# Mutating a minibinder against a CheR family methyltransferase

The target was a CheR family methyltransferase from Pseudomonadaceae.

Target sequence: SSSREPQHFRFLAQWLARRSGPLRCWSAACSSGEEPYSLAMVLAEHASSDWSILASDLSQSVLHKAREAVYPMTDTDAFPPGWLKRHCLRGVGAQDGNFRISQALRERVSFREINLMRPLPQDLEPMDLILLRNVLIYFTADDKRAITARLLQHLRPGGLLLIGHAESVHGFGLPLRGLAPSVFERL

Starting binder: MDREEKEAMARGGLYQRVFAARRAELIAAYGDTPEVRERLREIREELLDEAARLREEFAPEVGKDWTVV

Backbone model:
């Protein structure tokens, strides 16, 4: 599926090994759910403490698909060894040819409609990790800055912002430090 | 483990608490070294594999349309 960068998840594995305490994560343009569930698998495999994911998108129809968490088995060709068995169920009967993300992971991902071009909900909790991948390409530079600035208000100092490989937040004057390509720490 | 603990392990919550306790124990005893991190990686894999094994019998979602891999 689109926009999942393997190097981001390798970076996250190392970062997660060094952190303690509960992790709150936000997949801010989650589409049909591939990103938040890939992140959930990384967290299950590498986080040192408990965790949860907020997944949001503008479209209720894709959020419905994301909540179902059912995907073609062919999407598993690139799964790391053991992950399909650990984190998924295999479809049979009416679901033959599909897999589903396990209930253990689905229970840790909350789905919510959020429009990034509008003021963000006031009830959002502070986040340790925000993925804002492959969505900024649709916006003007001024809108990119405004979206990123609003999201940073919900990212803790020391938390991470990951953007898409073809995207940039350079020059926005925001309190971010680059740690790796497309990976930033909030100051 | 009793039935509730097996269901909790199959859901993933219990494994995380077990892992956190083992991590705290090993770091306190030996420090946060590359060797301890490798051992913790092995422990996590063992716990995740055990949770997956328990899913077939103890996870409510296993049924008509869905089974273990």
């Amino acid at each position: 599926s689109s926009s999942r960068e393997p190097q981001h998840f390798r970076f996250l594995a190392q970062w997660l090994a060094r952190r303690s305490g509960p992790l709150r994560c936000w997949s801010a343009a989650c589409s049909s759910g591939e990103e938040p569930y890939s992140l959930a698998m990384v967290l299950a495999e590498h986080a040192s403490s408990d965790w949860s994911i907020l997944a949001s998108d503008l479209s209720q129809s894709v959020l419905h698909k994301a909540r179902e968490a059912v995907y073609p088995m062919t999407d598993t060709d690139a799964f790391p060894p053991g992950w399909l068995k650990r984190h998924c169920l295999r479809g049979v009967g009416a679901q033959d040819g599909n897999f589903r993300i396990s209930q253990a992971l689905r229970e840790r991902v909350s789905f919510r409609e959020i429009n990034l071009m509008r003021p963000l909900p006031q009830d959002l909790e502070p986040m340790d990790l925000i993925l804002l991948r492959n969505v900024l390409i649709y916006f003007t530079a001024d809108d990119k800055r405004a979206i990123t600035a609003r999201l940073l208000q919900h990212l803790r100092p020391g938390g991470l912002l990951l953007i898409g490989h073809a995207e940039s937040v350079h020059g926005f004057g925001l309190p971010l430090r680059g740690l790796a390509p497309s990976v930033f720490e909030r100051l | 483990m009793d039935r509730e603990e097996k269901e909790a392990m199959a859901r993933g919550g219990l494994y995380q608490r077990v892992f956190a306790a083992r991590r705290a124990e090993l770091i306190a005893a030996y420090g946060d070294t590359p060797e301890v991190r490798e051992r913790l990686r092995e422990i996590r894999e063992e716990l995740l594999d055990e949770a997956a094994r328990l899913r077939e019998e103890f996870a409510p979602e296993v049924g008509k349309d869905w089974t273990v891999v």

All structures and binding changes were computed predictions, not laboratory measurements.

## Round 1

Arg44→Tyr and Glu61→Tyr gave far weaker predicted binding than the parent sequence (the best design so far, here the starting binder). In helix 3, Arg44 had hydrogen-bonded to the backbone of target Glu45, His46 and Ala47. In the C-terminal loop, Glu61 had formed a salt bridge with target Arg106. Tyrosine carries neither charge, and no reliable complex emerged.

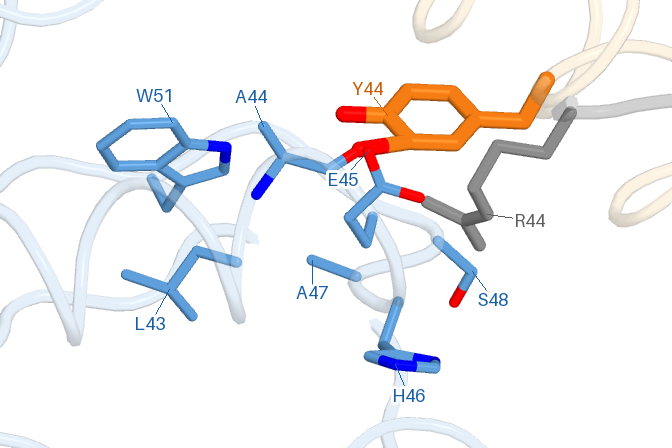
Arg44→Tyr near target Glu45, His46 and Ala47, with the old side chain gray, the new one orange and target residues blue. Each close-up shows one of several predicted models, with close polar atoms joined by dashes; only those that persist from model to model count as bonds in the text.

## Round 2

Edited by Arg23→Lys, Asp49→Arg and Glu61→Leu, the binder was expected to bind much less strongly. Its placement became uncertain. Arg23 had rested against target Ser48, while Asp49 and Glu61 had paired with target Arg86 and Arg106. Removing both carboxylates, and putting a positive charge where one had been, plausibly cost those salt bridges.

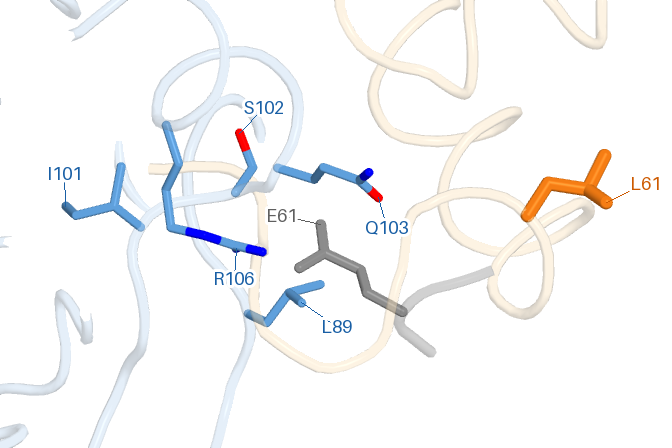
Glu61→Leu, overlaid on the parent's pose, near target Leu89, Gln103 and Arg106.

## Round 3

Arg11→Asn, Glu61→Thr and Thr67→Trp made the modelled binding far worse. Arg11, in helix 1, had only grazed the target, whereas Thr67 had paired backbone to backbone with target Arg90. Again, a variant lacking Glu61 could not be placed reliably, although accompanying mutations prevented assigning the cause.

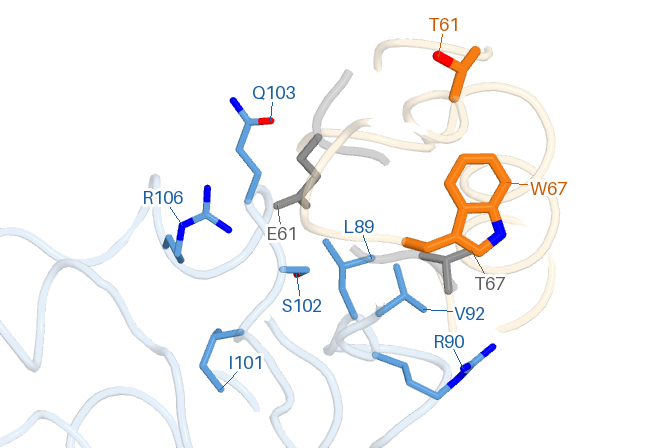
Glu61→Thr and Thr67→Trp, overlaid on the parent's pose, near target Arg90, Gln103 and Arg106.

## Round 4

All told, the Asp2→Thr, Arg44→Lys and Glu45→Ala variant was predicted to bind more strongly, and it became the parent sequence. Lys44 hydrogen-bonded to the backbone of target Ala44 and Ala47, preserving a positive charge where a target helix ends and exposes carbonyl oxygens. Binder Ala45 largely gave up glutamate's contact with target Arg86, and position 2 had no steady contact before or after. The contacts did not single out a cause.

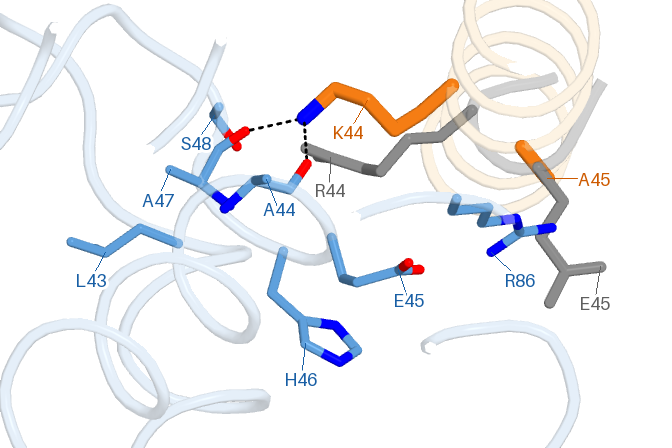
Arg44→Lys and Glu45→Ala near target Ala44, Ala47 and Arg86.

## Round 5

The Ala8→Ser and Ala10→Val variant bound better in the prediction and was carried forward. Both positions lay in helix 1 without steady target contact; afterward, only Val10 brushed target Ala104. The backbone of neighbouring Arg11, however, gained a hydrogen bond to target Arg108, suggesting an indirect benefit from how the helix sat.

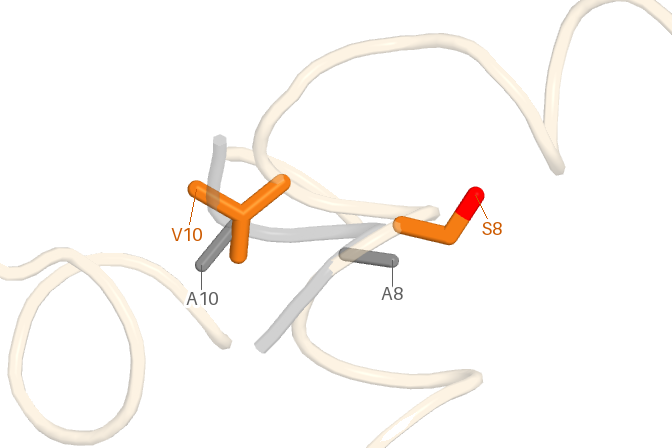
Ala10→Val and Ala8→Ser, with no target residue close enough to draw.

## Round 6

With Arg11→Met and Gln16→Tyr, the binder was expected to bind about as strongly, so the parent sequence was retained. Met11 exchanged a salt bridge with target Glu107 for packing against target Gln103, Ala104 and Glu107. In helix 2, Gln16 had touched target Asp50; Tyr16 also reached Ser49 and hydrogen-bonded to Trp51. The added contacts may have merely offset the lost charge pair.

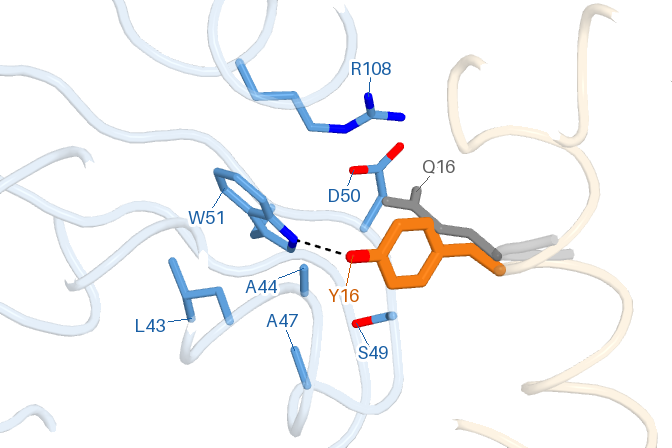
Gln16→Tyr near target Ser49, Asp50 and Trp51.

## Round 7

Gln16→Ile and Ala59→Ser improved the computed binding, giving a new parent sequence. Ile16 lay against target Asp50, as glutamine had, so a polar side chain appeared unnecessary there. Ser59, in the loop, made a new glancing contact with target Gln103, against which Arg11 now also packed. Either mutation could have contributed.

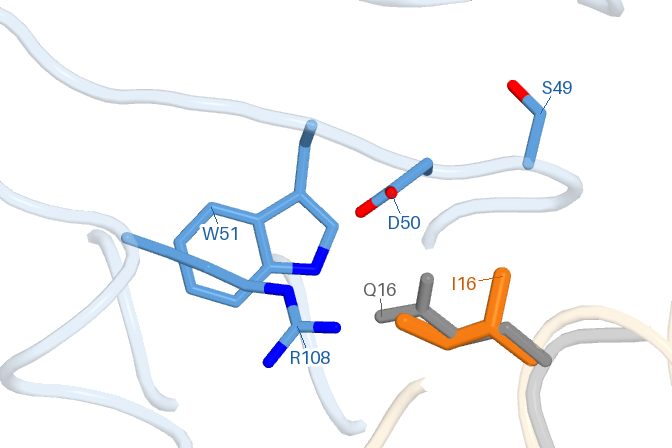
Gln16→Ile near target Ser49, Asp50, Trp51 and Arg108.

## Round 8

Overall, the Ile16→Glu, Asp65→Arg and Val68→Arg variant was predicted to bind far more weakly. Glu16 gained a salt bridge with target Arg108 but brought its negative charge close to target Asp50. Arg65 kept the backbone bond to target Val92, and position 68 remained peripheral. Repulsion was a plausible cause, both at position 16 and between the added arginines and the target's arginine-bearing strands.

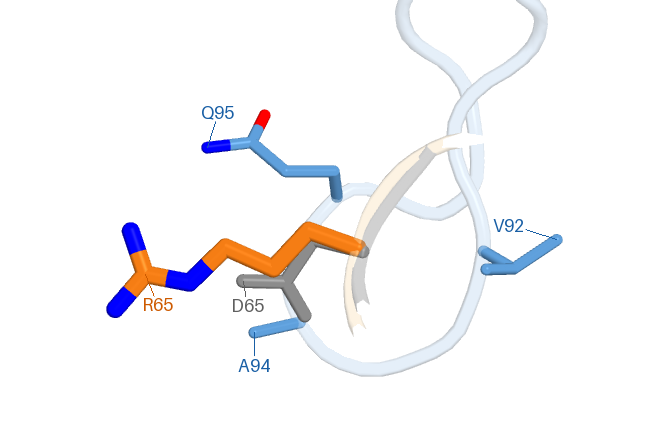
Asp65→Arg near target Val92, Ala94 and Gln95.

## Round 9

For Arg11→Leu, Arg55→Trp and Thr67→Gln, the prediction was much poorer binding. No dependable binding mode remained. Arg55, in helix 3, had hydrogen-bonded to the backbone of target Lys85 and Arg86, an arrangement tryptophan would struggle to reproduce. Leucine also removed the charge that paired with target Glu107, and glutamine altered the segment bound to target Arg90.

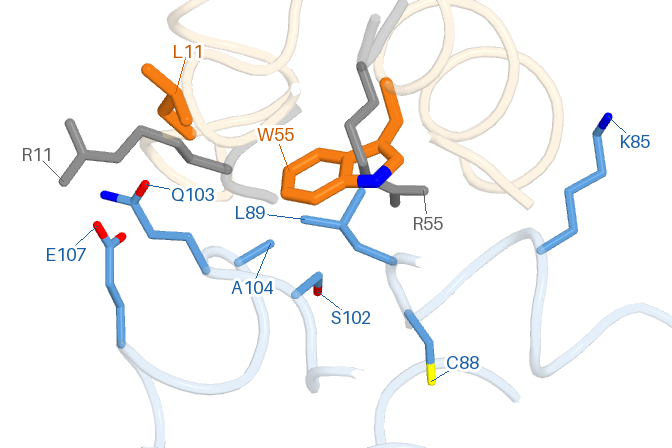
Arg55→Trp and Arg11→Leu near target Lys85, Leu89, Gln103 and Glu107.

## Round 10

Given Leu48→Met and Val69→Ile, the binder was expected to bind far less strongly. Met48, in helix 3, kept leucine's contacts with target Glu45 and Arg86 but lost His87. At the C-terminus, Ile69 touched target Leu84, Lys85, Leu89 and Arg90, just as valine had. These small differences did not readily explain so large a decline.

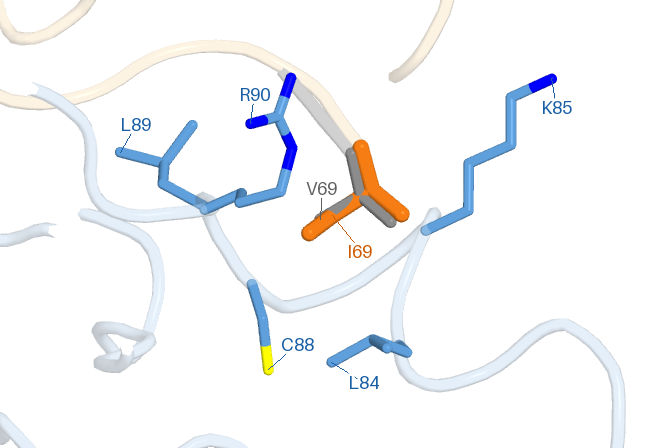
Val69→Ile near target Leu84, Lys85, Leu89 and Arg90.

## Round 11

Arg55→Asp and Trp66→Val sharply worsened the modelled binding. The complex could no longer be positioned with confidence. Trp66 had spread across the target's strands, touching residues including Val70, Leu89, Gly91, Phe99 and Arg100, a surface too broad for valine to cover. Aspartate, meanwhile, could not replace Arg55 as a donor to backbone carbonyls.

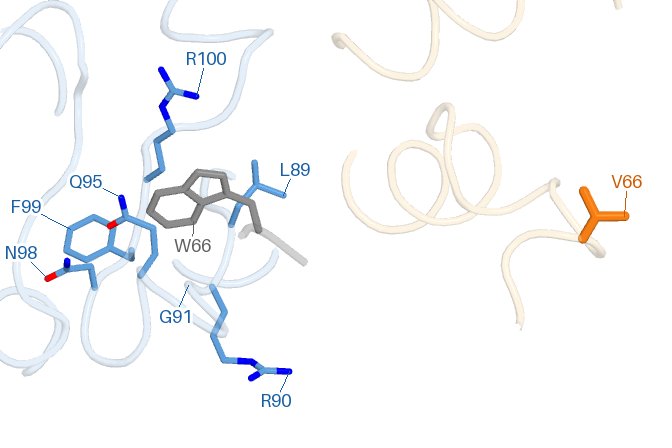
Trp66→Val, overlaid on the parent's pose, near target Leu89, Gly91, Phe99 and Arg100.

## Round 12

Taken together, Ala20→Leu and Lys44→Gly gave much weaker predicted binding. Position 20, in helix 2, lost its light touch on target Ser48, and Gly44 had no side chain to bond to the backbone of target Ala44 and Ala47. Arg11 and Ile16 also lost contacts, suggesting a wider shift of the binder.

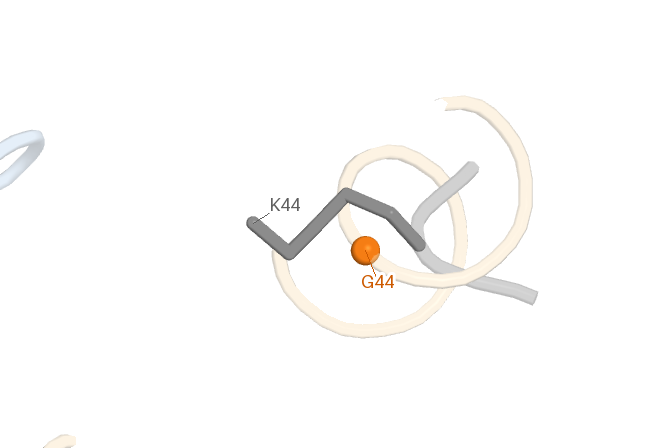
Lys44→Gly, with the parent overlaid on the new pose and no target residue close enough to draw.

## Round 13

The Ala52→Tyr, Trp66→Val and Val68→Gln variant bound far worse in the prediction. Its position on the target was unresolved. Ala52 and Val68 had made only marginal contacts, so the loss of the tryptophan's broad packing was the likeliest cause, although tyrosine might also have crowded target Lys85 and Arg86.

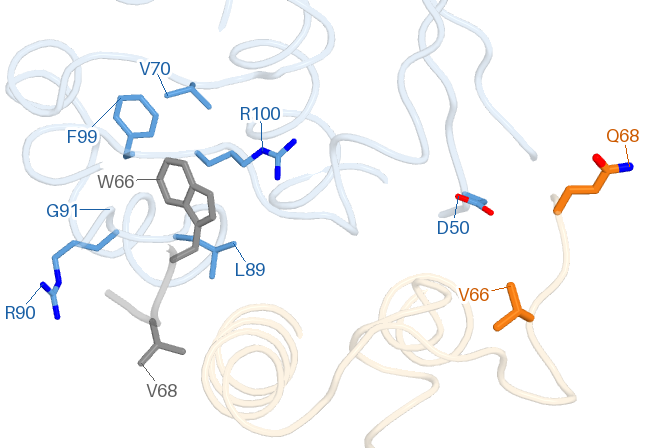
Trp66→Val and Val68→Gln, overlaid on the parent's pose, near target Val70, Leu89, Arg90 and Phe99.

## Round 14

Carrying Leu48→Tyr and Ala52→Leu, the binder was expected to bind much less strongly. Tyr48 hydrogen-bonded to the backbone of target Ala44, and Leu52 packed against target Lys85. Other contacts formed too, but Arg11 lost its bonds to target Glu107 and Arg108, and Ile16 left target Asp50. The added bulk on helix 3 may have displaced the other helices.

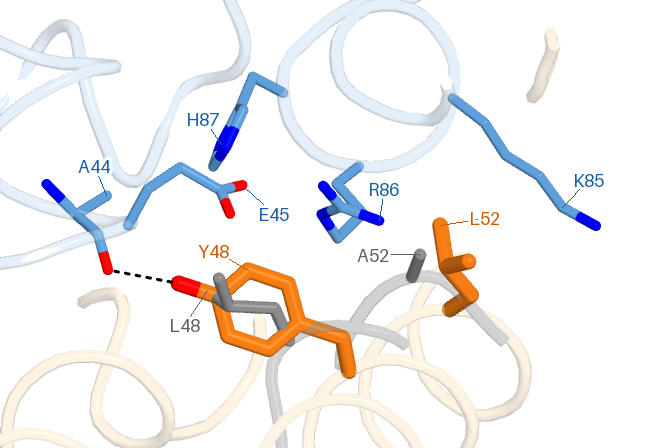
Leu48→Tyr and Ala52→Leu near target Ala44, Lys85, Arg86 and His87.

## Round 15

Val10→Tyr and Arg23→Tyr made the computed binding far poorer. Position 10 still only skimmed target Ala104. Tyr23, in helix 2, stayed against target Ser48 but lacked the hydrogen bond arginine had made to it. That loss may have mattered, and a new bond from Arg37 to the backbone of target Ala17 did not compensate.

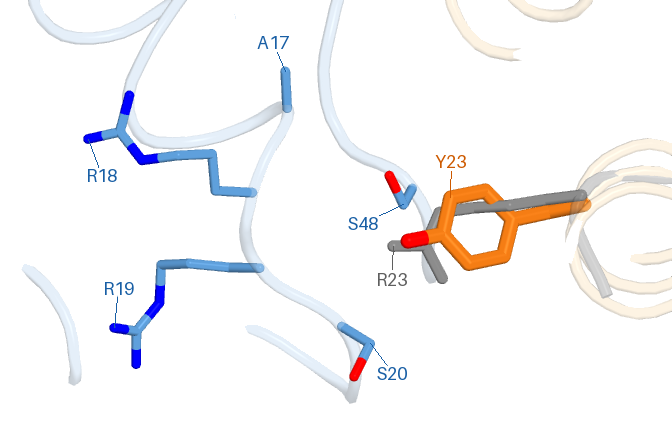
Arg23→Tyr near target Arg18, Ser20 and Ser48.

## Round 16

On balance, the Arg37→Asn and Leu48→Gln variant was predicted to bind far more weakly. Asn37, in helix 3, removed a positive charge near target Arg18. Gln48 hydrogen-bonded to the backbone of target Ala44 but no longer packed against target Glu45 or His87, and Arg23 lost its bond to target Ser48. Poorer fit may have outweighed any relief of repulsion.

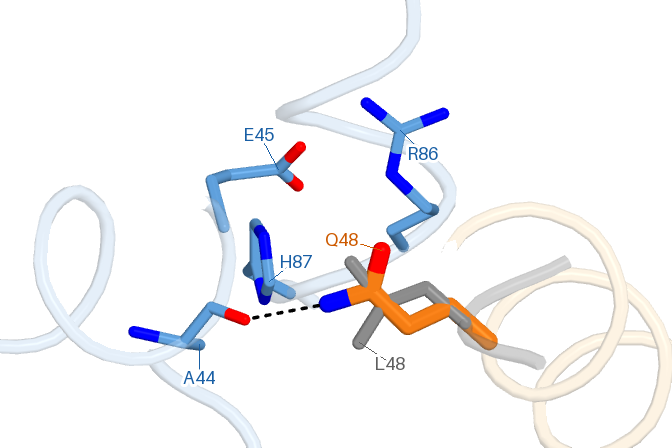
Leu48→Gln near target Ala44, Glu45, Arg86 and His87.

## The resulting design

The best design came from round 7 and had far better predicted binding than the starting binder. It carried Asp2→Thr, Ala8→Ser, Ala10→Val, Gln16→Ile, Arg44→Lys, Glu45→Ala and Ala59→Ser.

Final binder: MTREEKESMVRGGLYIRVFAARRAELIAAYGDTPEVRERLREIKAELLDEAARLREEFSPEVGKDWTVV

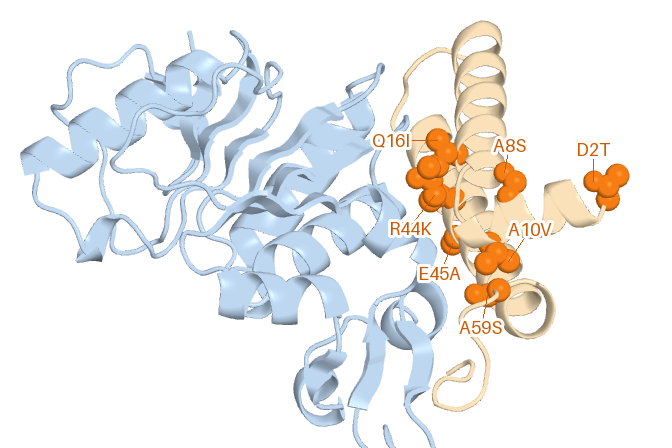
The final complex, with the target pale blue, the binder pale orange and side chains differing from the start as orange spheres.

## What the predictions favored

No mutation was tested alone, so these preferences were inferred. The predictions favored a C-terminal loop lying along the target's strands, with a large aromatic Trp66, a compact Val69, and backbone bonds from positions 65 and 67 to target Val92 and Arg90. They favored acidic Asp49 and Glu61 opposite target Arg86 and Arg106, and long, positive Lys44 and Arg55 against the backbone at target helix ends. Leucine suited position 48, where every replacement tried appeared in a much poorer variant. Arg23 supplied a hydrogen bond to target Ser48, while positions 11 and 16 were more tolerant, with Arg11 and uncharged Ile16 in the best design.

The predictions disfavored shrinking Trp66, removing the charges at 44, 55 or 61, adding bulk at 48 and 52, and placing an acid beside target Asp50. The gains came from modest substitutions that left the main anchors in place.